How does a small helical protein get a grip on a surface that is partly positive charge and partly glycine, alanine and exposed backbone? Lysines and arginines offer salt bridges but are flexible and well hydrated, while the smallest residues offer little side chain to hold. That is the problem at this site on a bacterial SWIM zinc finger family protein, approached here with a 94-residue minibinder.

Target sequence: MNSLRAELLELTPQALTALSNAGFVKRSLKELENGNVPEISHENGALIATFSDGVRTQLANGQALKEAQCTCGASGMCRHRVMLVLS

Starting binder: SKEFRKDMREYFDSVAKNGKKIPSMFKDAALMFEDAVEDKDVELYKNLWEVMRETKDLVKVVKEMAKEDKAAKKLKKILNMDEEEVLKEVLKNQ

Predicted starting complex, target first:
């Protein structure tokens, strides 16, 4: 919990642009601005984002963002992983 | 940059692999281009366009899916642009 929270506190949109890319960050911010905020829950030390279309993104404690699981179909970075962190 | 192109290539490869099963992936991809237009971000749009054209498996899938999927049709239109058309698209009616 604490190490995952520390990592999240350091991830501003500017920092995420450096760690991801501007396209995913821009897409994510526009979704959030439109009110499309995922529901966040915790299970066994993992953060889970559930999106309105049923996509689920899971980030375990200490897991790198690109290594998170996401049912959107992307094997690497995607807007859902970015939106989880920004939320 | 180099990390941008790597991440976008991997993403577009995923769209090629899974887009037929998960059509919303085409919509999400098309929205990234629209975001660049909305913000008049010529560099972002051009970089996305270049990486998409380089992703041969995606080009093939987009052409196939354009018959059935509105977002894939938009991606097909973008694929067929040259650089002058790209600039016009980003700067149009803003």
């Amino acid at each position: 919990m604490n190490s995952l929270r520390a990592e999240l506190l350091e991830l501003t949109p500017q920092a995420l642009t450096a760690l991801s890319n501007a396209g995913f960050v821009k897409r994510s911010l526009k979704e959030l601005e439109n009110g499309n905020v995922p529901e966040i829950s915790h299970e066994n030390g993992a953060l889970i984002a559930t999106f309105s279309d049923g996509v689920r993104t899971q980030l375990a404690n200490g897991q790198a963002l690109k290594e998170a699981q996401c049912t959107c179909g992307a094997s690497g970075m995607c807007r859902h992983r970015v939106m989880l962190v920004l939320s | 940059s180099k990390e941008f192109r790597k991440d976008m290539r991997e993403y577009f490869d995923s769209v090629a692999k899974n887009g037929k099963k998960i059509p919303s992936m085409f919509k999400d991809a098309a929205l990234m281009f629209e975001d660049a237009v909305e913000d008049k971000d010529v560099e972002l749009y051009k970089n996305l366009w270049e990486v998409m054209r380089e992703t041969k498996d995606l080009v093939k899938v987009v052409k196939e899916m354009a018959k059935e999927d509105k977002a894939a049709k938009k991606l097909k239109k973008i694929l067929n642009m040259d650089e002058e058309e790209v600039l016009k698209e980003v700067l149009k009616n803003q």

Every structure here is computed, and every binding outcome is inferred from those models rather than measured.

The binder's first helix runs past target Asn21 and Phe24 and along the loop around Gly73 to Ser75. Its second helix faces target Lys26, Arg27, Lys30 and Arg79, and its third adds a contact near Gly23. Each mutant is compared with the reference, meaning the best design so far, which at first is the starting binder. Replacements always refer to binder positions.

E10T shortens a first-helix glutamate that only grazes target Ser75 and Gly76. The mutant ranks about the same and is not kept. Threonine grazes the same residues, so there seems to be little at stake in this swap.

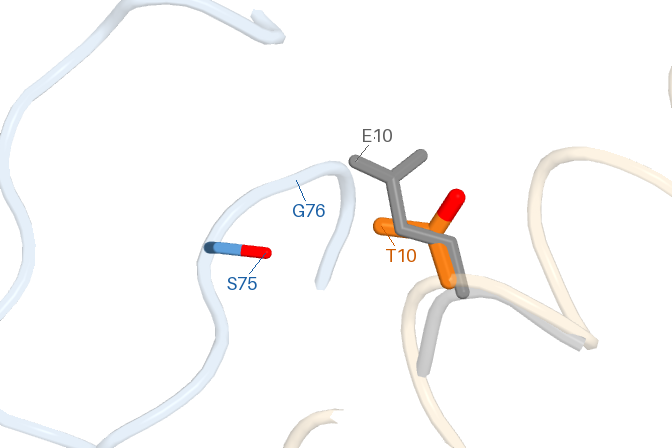
E10T beside target Ser75 and Gly76, with the old side chain in gray, the new one in orange and target residues in blue. The close-ups each come from a single predicted structure, whose polar contacts are dashed; the discussion ignores those that don't recur across predictions.

E38D takes one methylene out of a second-helix glutamate that forms a salt bridge with target Lys30. It ranks far worse, and the model cannot place the binder reliably. Since the charge is unchanged, reach is the likely issue, although there is no dependable structure to confirm it.

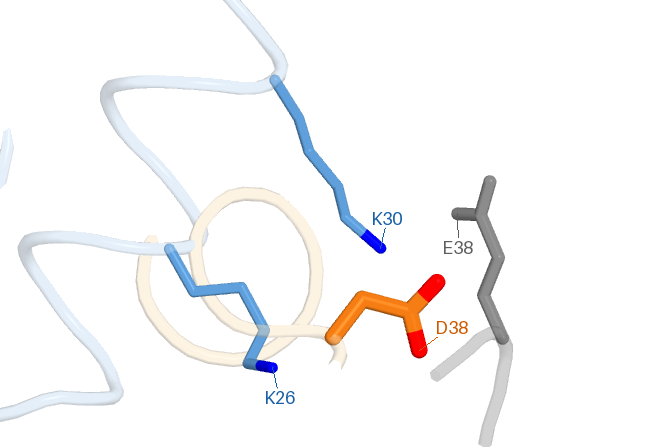
E38D laid onto the earlier design's pose, with target Lys26 and Lys30.

M25Q puts an amide in place of a second-helix methionine that rests against target Gly73. The modelled interface deteriorates. Gln25 makes a hydrogen bond to the backbone of target Cys72, but binder Tyr11 loses contact with Ala74, and binder Ser14 loses its hydrogen bonds to Ser75. The new bond apparently comes at the cost of a good fit along the rest of the loop.

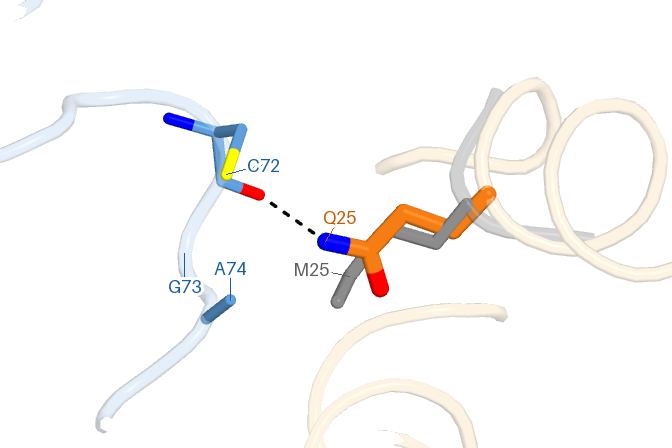
M25Q with target Cys72, Gly73 and Ala74.

Y11V exchanges the first-helix tyrosine lying against target Phe24 and Ala74 for a small, branched residue. This mutant ranks far worse, with no trustworthy binding mode. Valine is hydrophobic, but it probably cannot span the space between the target's helix and loop as an aromatic ring does.

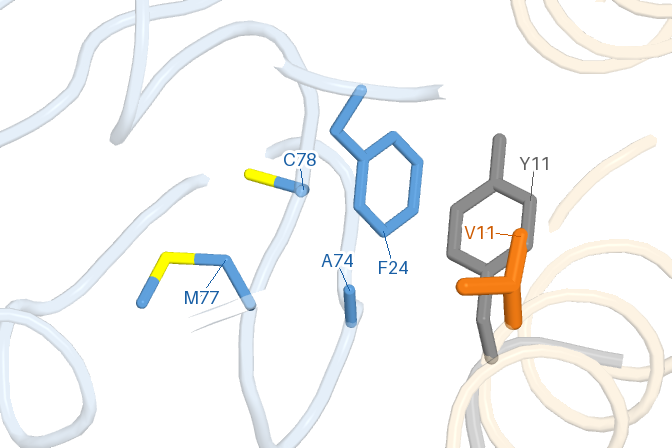
Y11V with target Phe24, Ala74, Met77 and Cys78.

F4H changes the ring near the start of the first helix, where phenylalanine leans on target Asn21. The mutant is predicted to bind more tightly and becomes the reference. His4 lies against Ser20 and Asn21 and forms hydrogen bonds with the backbone of Thr17 and Ser20, while its own backbone bonds to Asn21. Binder Asp7 also gains a hydrogen bond to Ser20 and closer contact with Lys66. A polar ring plausibly suits this patch because it can pair with backbone groups that a phenyl ring merely covers.

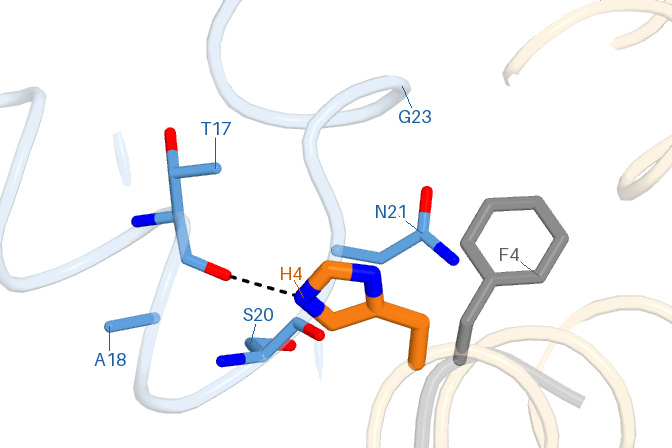
F4H with target Thr17, Ala18, Ser20, Asn21 and Gly23.

D7L, made on the F4H background, removes a first-helix aspartate that has a salt bridge to target Lys66, a hydrogen bond to Ser20 and contact with Met77. It ranks worse. Leucine retains only a nonpolar contact with Ser20, and hydrogen bonds from binder His4 to Ser20 and from binder Glu10 to Ser75 disappear too. The carboxylate seems to support a polar network that a similarly sized hydrocarbon cannot.

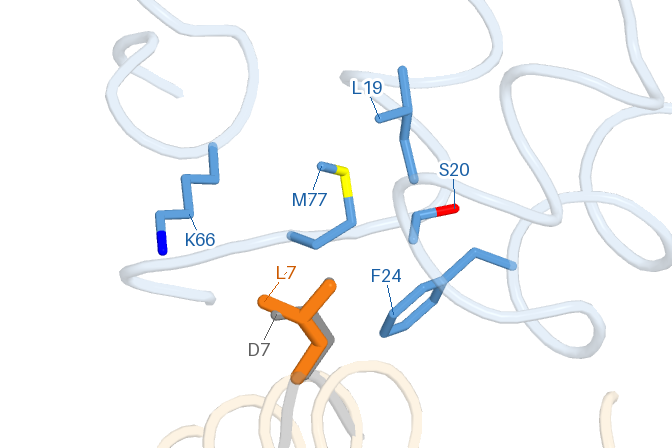
D7L with target Leu19, Ser20, Phe24, Lys66 and Met77.

D35L makes the same chemical swap on the second helix, where Asp35 sits against target Lys26, Arg27 and Lys30 and forms salt bridges with the latter pair. Predicted binding is far weaker, and the binder's position becomes uncertain. Leucine presumably leaves this cluster of positive charges without a central partner.

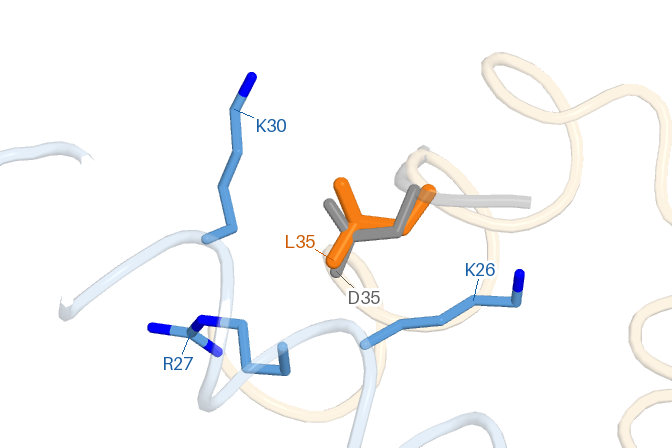
D35L with target Lys26, Arg27 and Lys30.

H4Q replaces the histidine that contacts target Ser20 and Asn21 and bonds to the backbone of Thr17 and Ser20. The mutant ranks worse, so histidine stays. Glutamine reproduces these interactions, and the only loss is binder Asp7's contact with Met77. The contacts do little to explain the result, though the more rigid ring may hold the arrangement better.

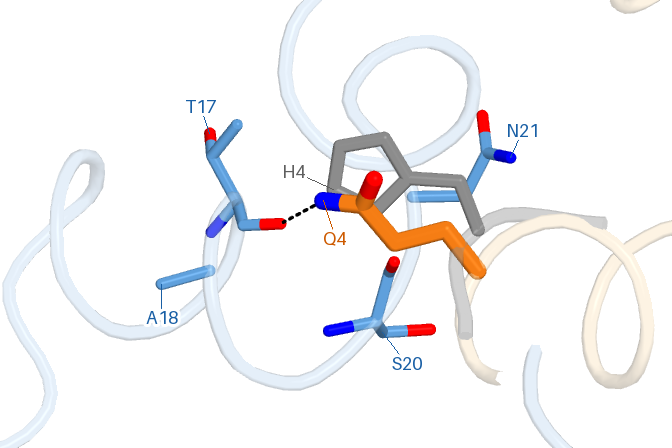
H4Q with target Thr17, Ala18, Ser20 and Asn21.

D28E lengthens a second-helix aspartate that lies against target Arg79 and forms a salt bridge with it. Here the modelled interface deteriorates. Glu28 keeps Arg79 and adds a bridge to Arg27, and binder Asp41 moves against Lys26, but binder Asp7 loses its close contacts with Lys66 and Met77. The longer acid may shift the binder enough to offset the extra bridge.

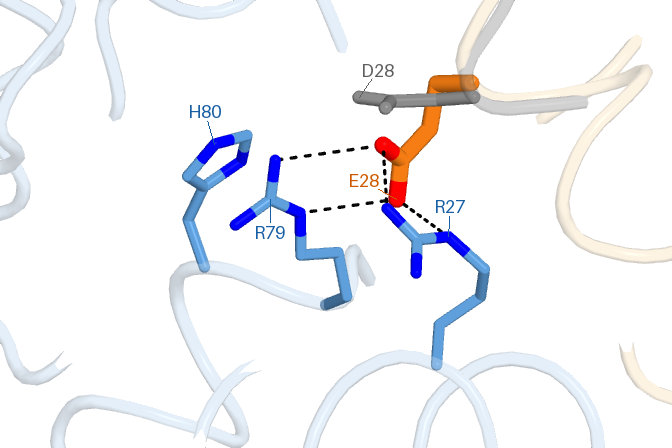
D28E with target Arg27, Arg79 and His80.

E3N puts a shorter, neutral residue near the binder's N-terminus, where glutamate just brushes target Ala18 and Leu19. It ranks better, making E3N/F4H the reference. Asn3 itself only skims Leu19 and Ser20, but neighboring His4 gains a backbone-to-backbone hydrogen bond with Ser20. The benefit is probably indirect, coming from how the end of the helix settles against the target.

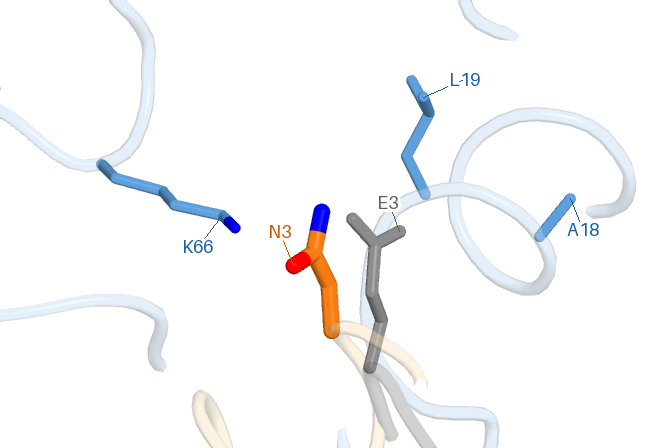
E3N with target Ala18, Leu19 and Lys66.

Y11V comes up again on this new background, where the tyrosine touches target Cys78 as well as Phe24 and Ala74. As before, it ranks far worse and yields no reliable complex. The gains at positions 3 and 4 evidently cannot make up for losing the ring.

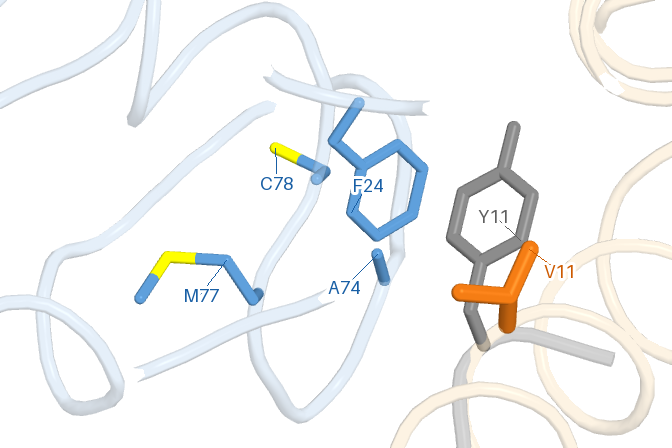
Y11V in the E3N/F4H background, with target Phe24, Ala74, Met77 and Cys78.

L44F enlarges the third-helix leucine that nestles against target Ala22, Gly23 and Lys26. The mutant is predicted to bind more weakly. Phenylalanine keeps Ala22 and Gly23 but loses Lys26. The backbone-to-backbone bond between binder His4 and Ser20 also goes, as does a hydrogen bond from binder Asn47 to Asn21. With such small target residues underneath, the bulkier ring may prop the helices apart.

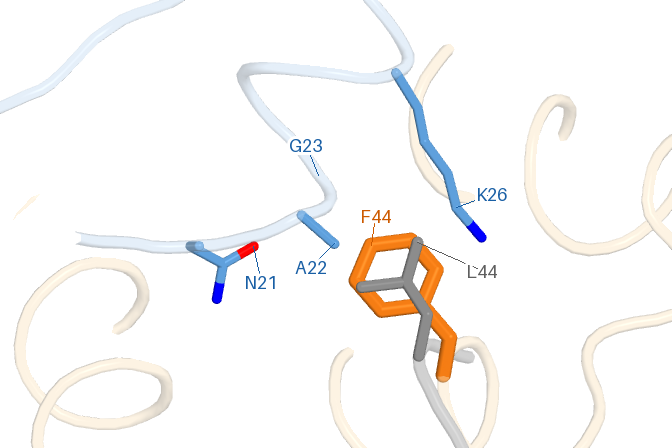
L44F with target Asn21, Ala22, Gly23 and Lys26.

D28I puts a branched hydrocarbon in place of the aspartate paired with target Arg79. The result ranks far worse, with no convincing placement of the binder. Set beside D28E, this suggests that the negative charge matters most here and that the shorter acid fits best.

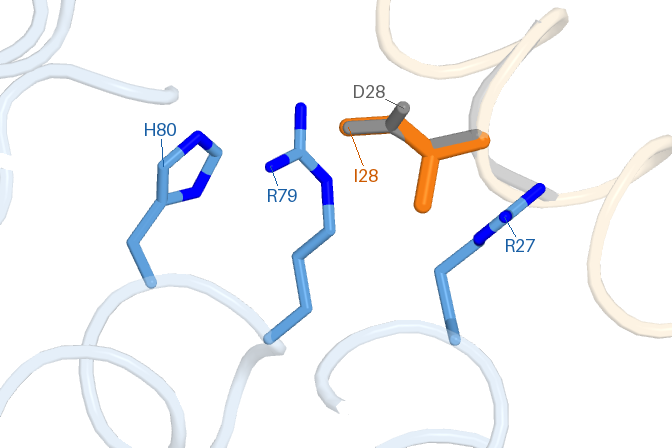
D28I laid onto the earlier design's pose, with target Arg27, Arg79 and His80.

S14M swaps out a first-helix serine that touches target Ala74 and forms hydrogen bonds with both the backbone and side chain of Ser75. The modelled interface deteriorates sharply. Methionine spreads over Cys72, Gly73 and Ala74 without those bonds. Binder Glu10 picks up backbone bonds to Ser75 and Gly76, but binder His4 and Asp7 lose hydrogen bonds around Ser20 and Asn21. A long side chain here likely displaces the helix, with effects reaching back to its start.

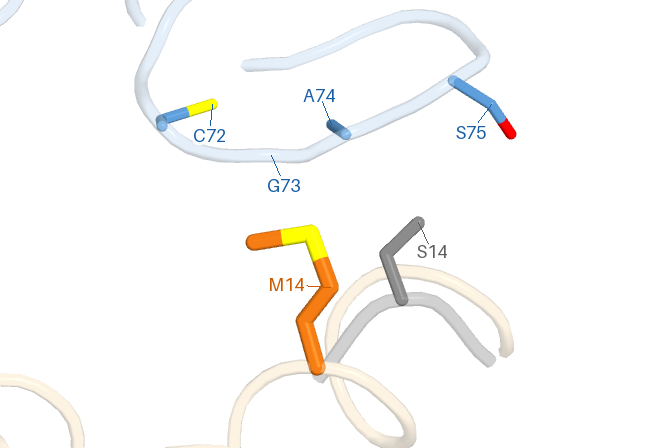
S14M with target Cys72, Gly73, Ala74 and Ser75.

L31F enlarges a second-helix leucine that rests against target Arg27. The ranking is essentially unchanged, and the reference keeps leucine. Phenylalanine lies against the same arginine, so either nonpolar side chain seems able to cover it.

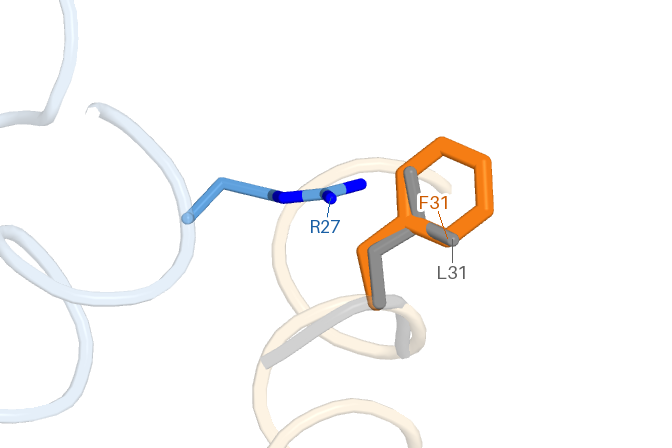
L31F with target Arg27.

L31K gives that same leucine position, beside target Arg27, a positive charge. This mutant ranks far worse, and the model finds no dependable way to dock it. Given that phenylalanine is tolerated, repulsion from the arginine is a likelier cause than size.

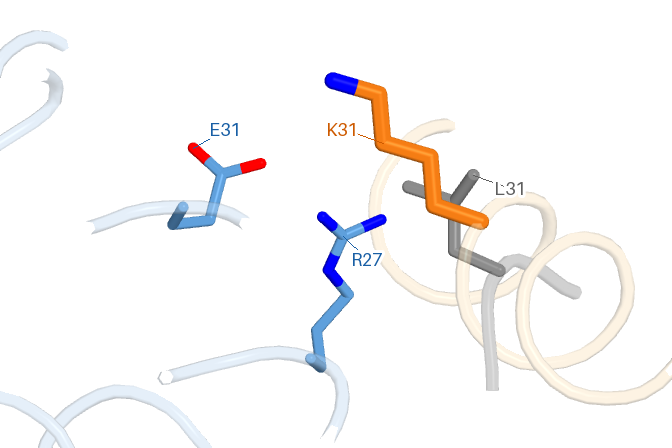
L31K with the target's Arg27 and Glu31.

D35P places proline in the second helix, replacing the aspartate that now touches target Arg27 and Lys30 and forms a salt bridge with Arg27. Predicted binding is again far weaker, with no reliable pose. Proline lacks a backbone NH and may distort the helix, but leucine fares badly here too, so loss of the acid is the simplest shared explanation.

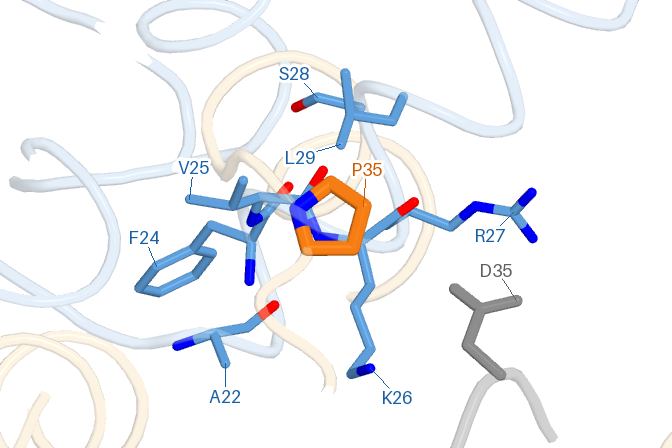
D35P laid onto the earlier design's pose, with target Ala22 and Phe24 through Leu29.

The best design overall is E3N/F4H, which ranks far better than the starting binder and has a confidently predicted interface.

Final binder: SKNHRKDMREYFDSVAKNGKKIPSMFKDAALMFEDAVEDKDVELYKNLWEVMRETKDLVKVVKEMAKEDKAAKKLKKILNMDEEEVLKEVLKNQ

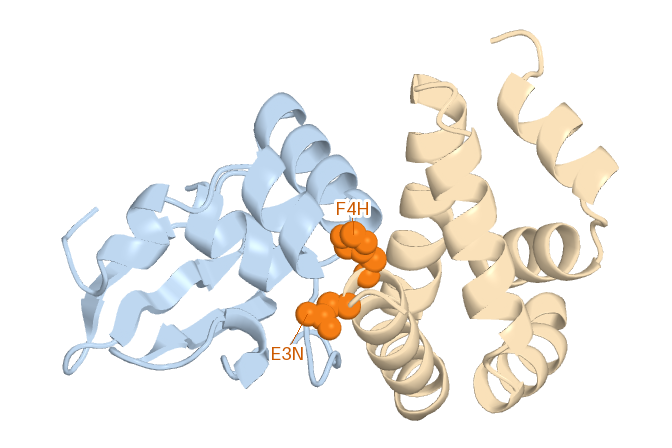
The final complex, with the target in pale blue, the binder in pale orange and the side chains that differ from the start as orange spheres.

On the binder's first helix, the predictions favor histidine at position 4 for the target backbone around Thr17 to Asn21, with asparagine preferred over glutamate beside it at 3. They also favor aspartate at 7 for target Ser20 and Lys66, the large ring of Tyr11 across Phe24, Ala74 and Cys78, and a small hydrogen-bonding serine at 14 for Ser75. Position 10 accepts threonine about as well as glutamate.

Against the target's basic face, they favor acids of the appropriate length: Asp28 for Arg79, Asp35 for Arg27 and Glu38 for Lys30. Binder Asp39 and Asp41 add salt bridges to Lys26, though neither is varied here. Nonpolar residues fill the spaces between, with binder Met25 over Gly73, leucine or phenylalanine at 31 against Arg27, and Leu44 over Ala22 and Gly23.

The models argue against making the acids at 7, 28 or 35 nonpolar, putting a positive charge at 31, shrinking Tyr11, or adding bulk at 14 or 44. They also disfavor gaining a single hydrogen bond or salt bridge at the cost of contacts elsewhere along the first helix.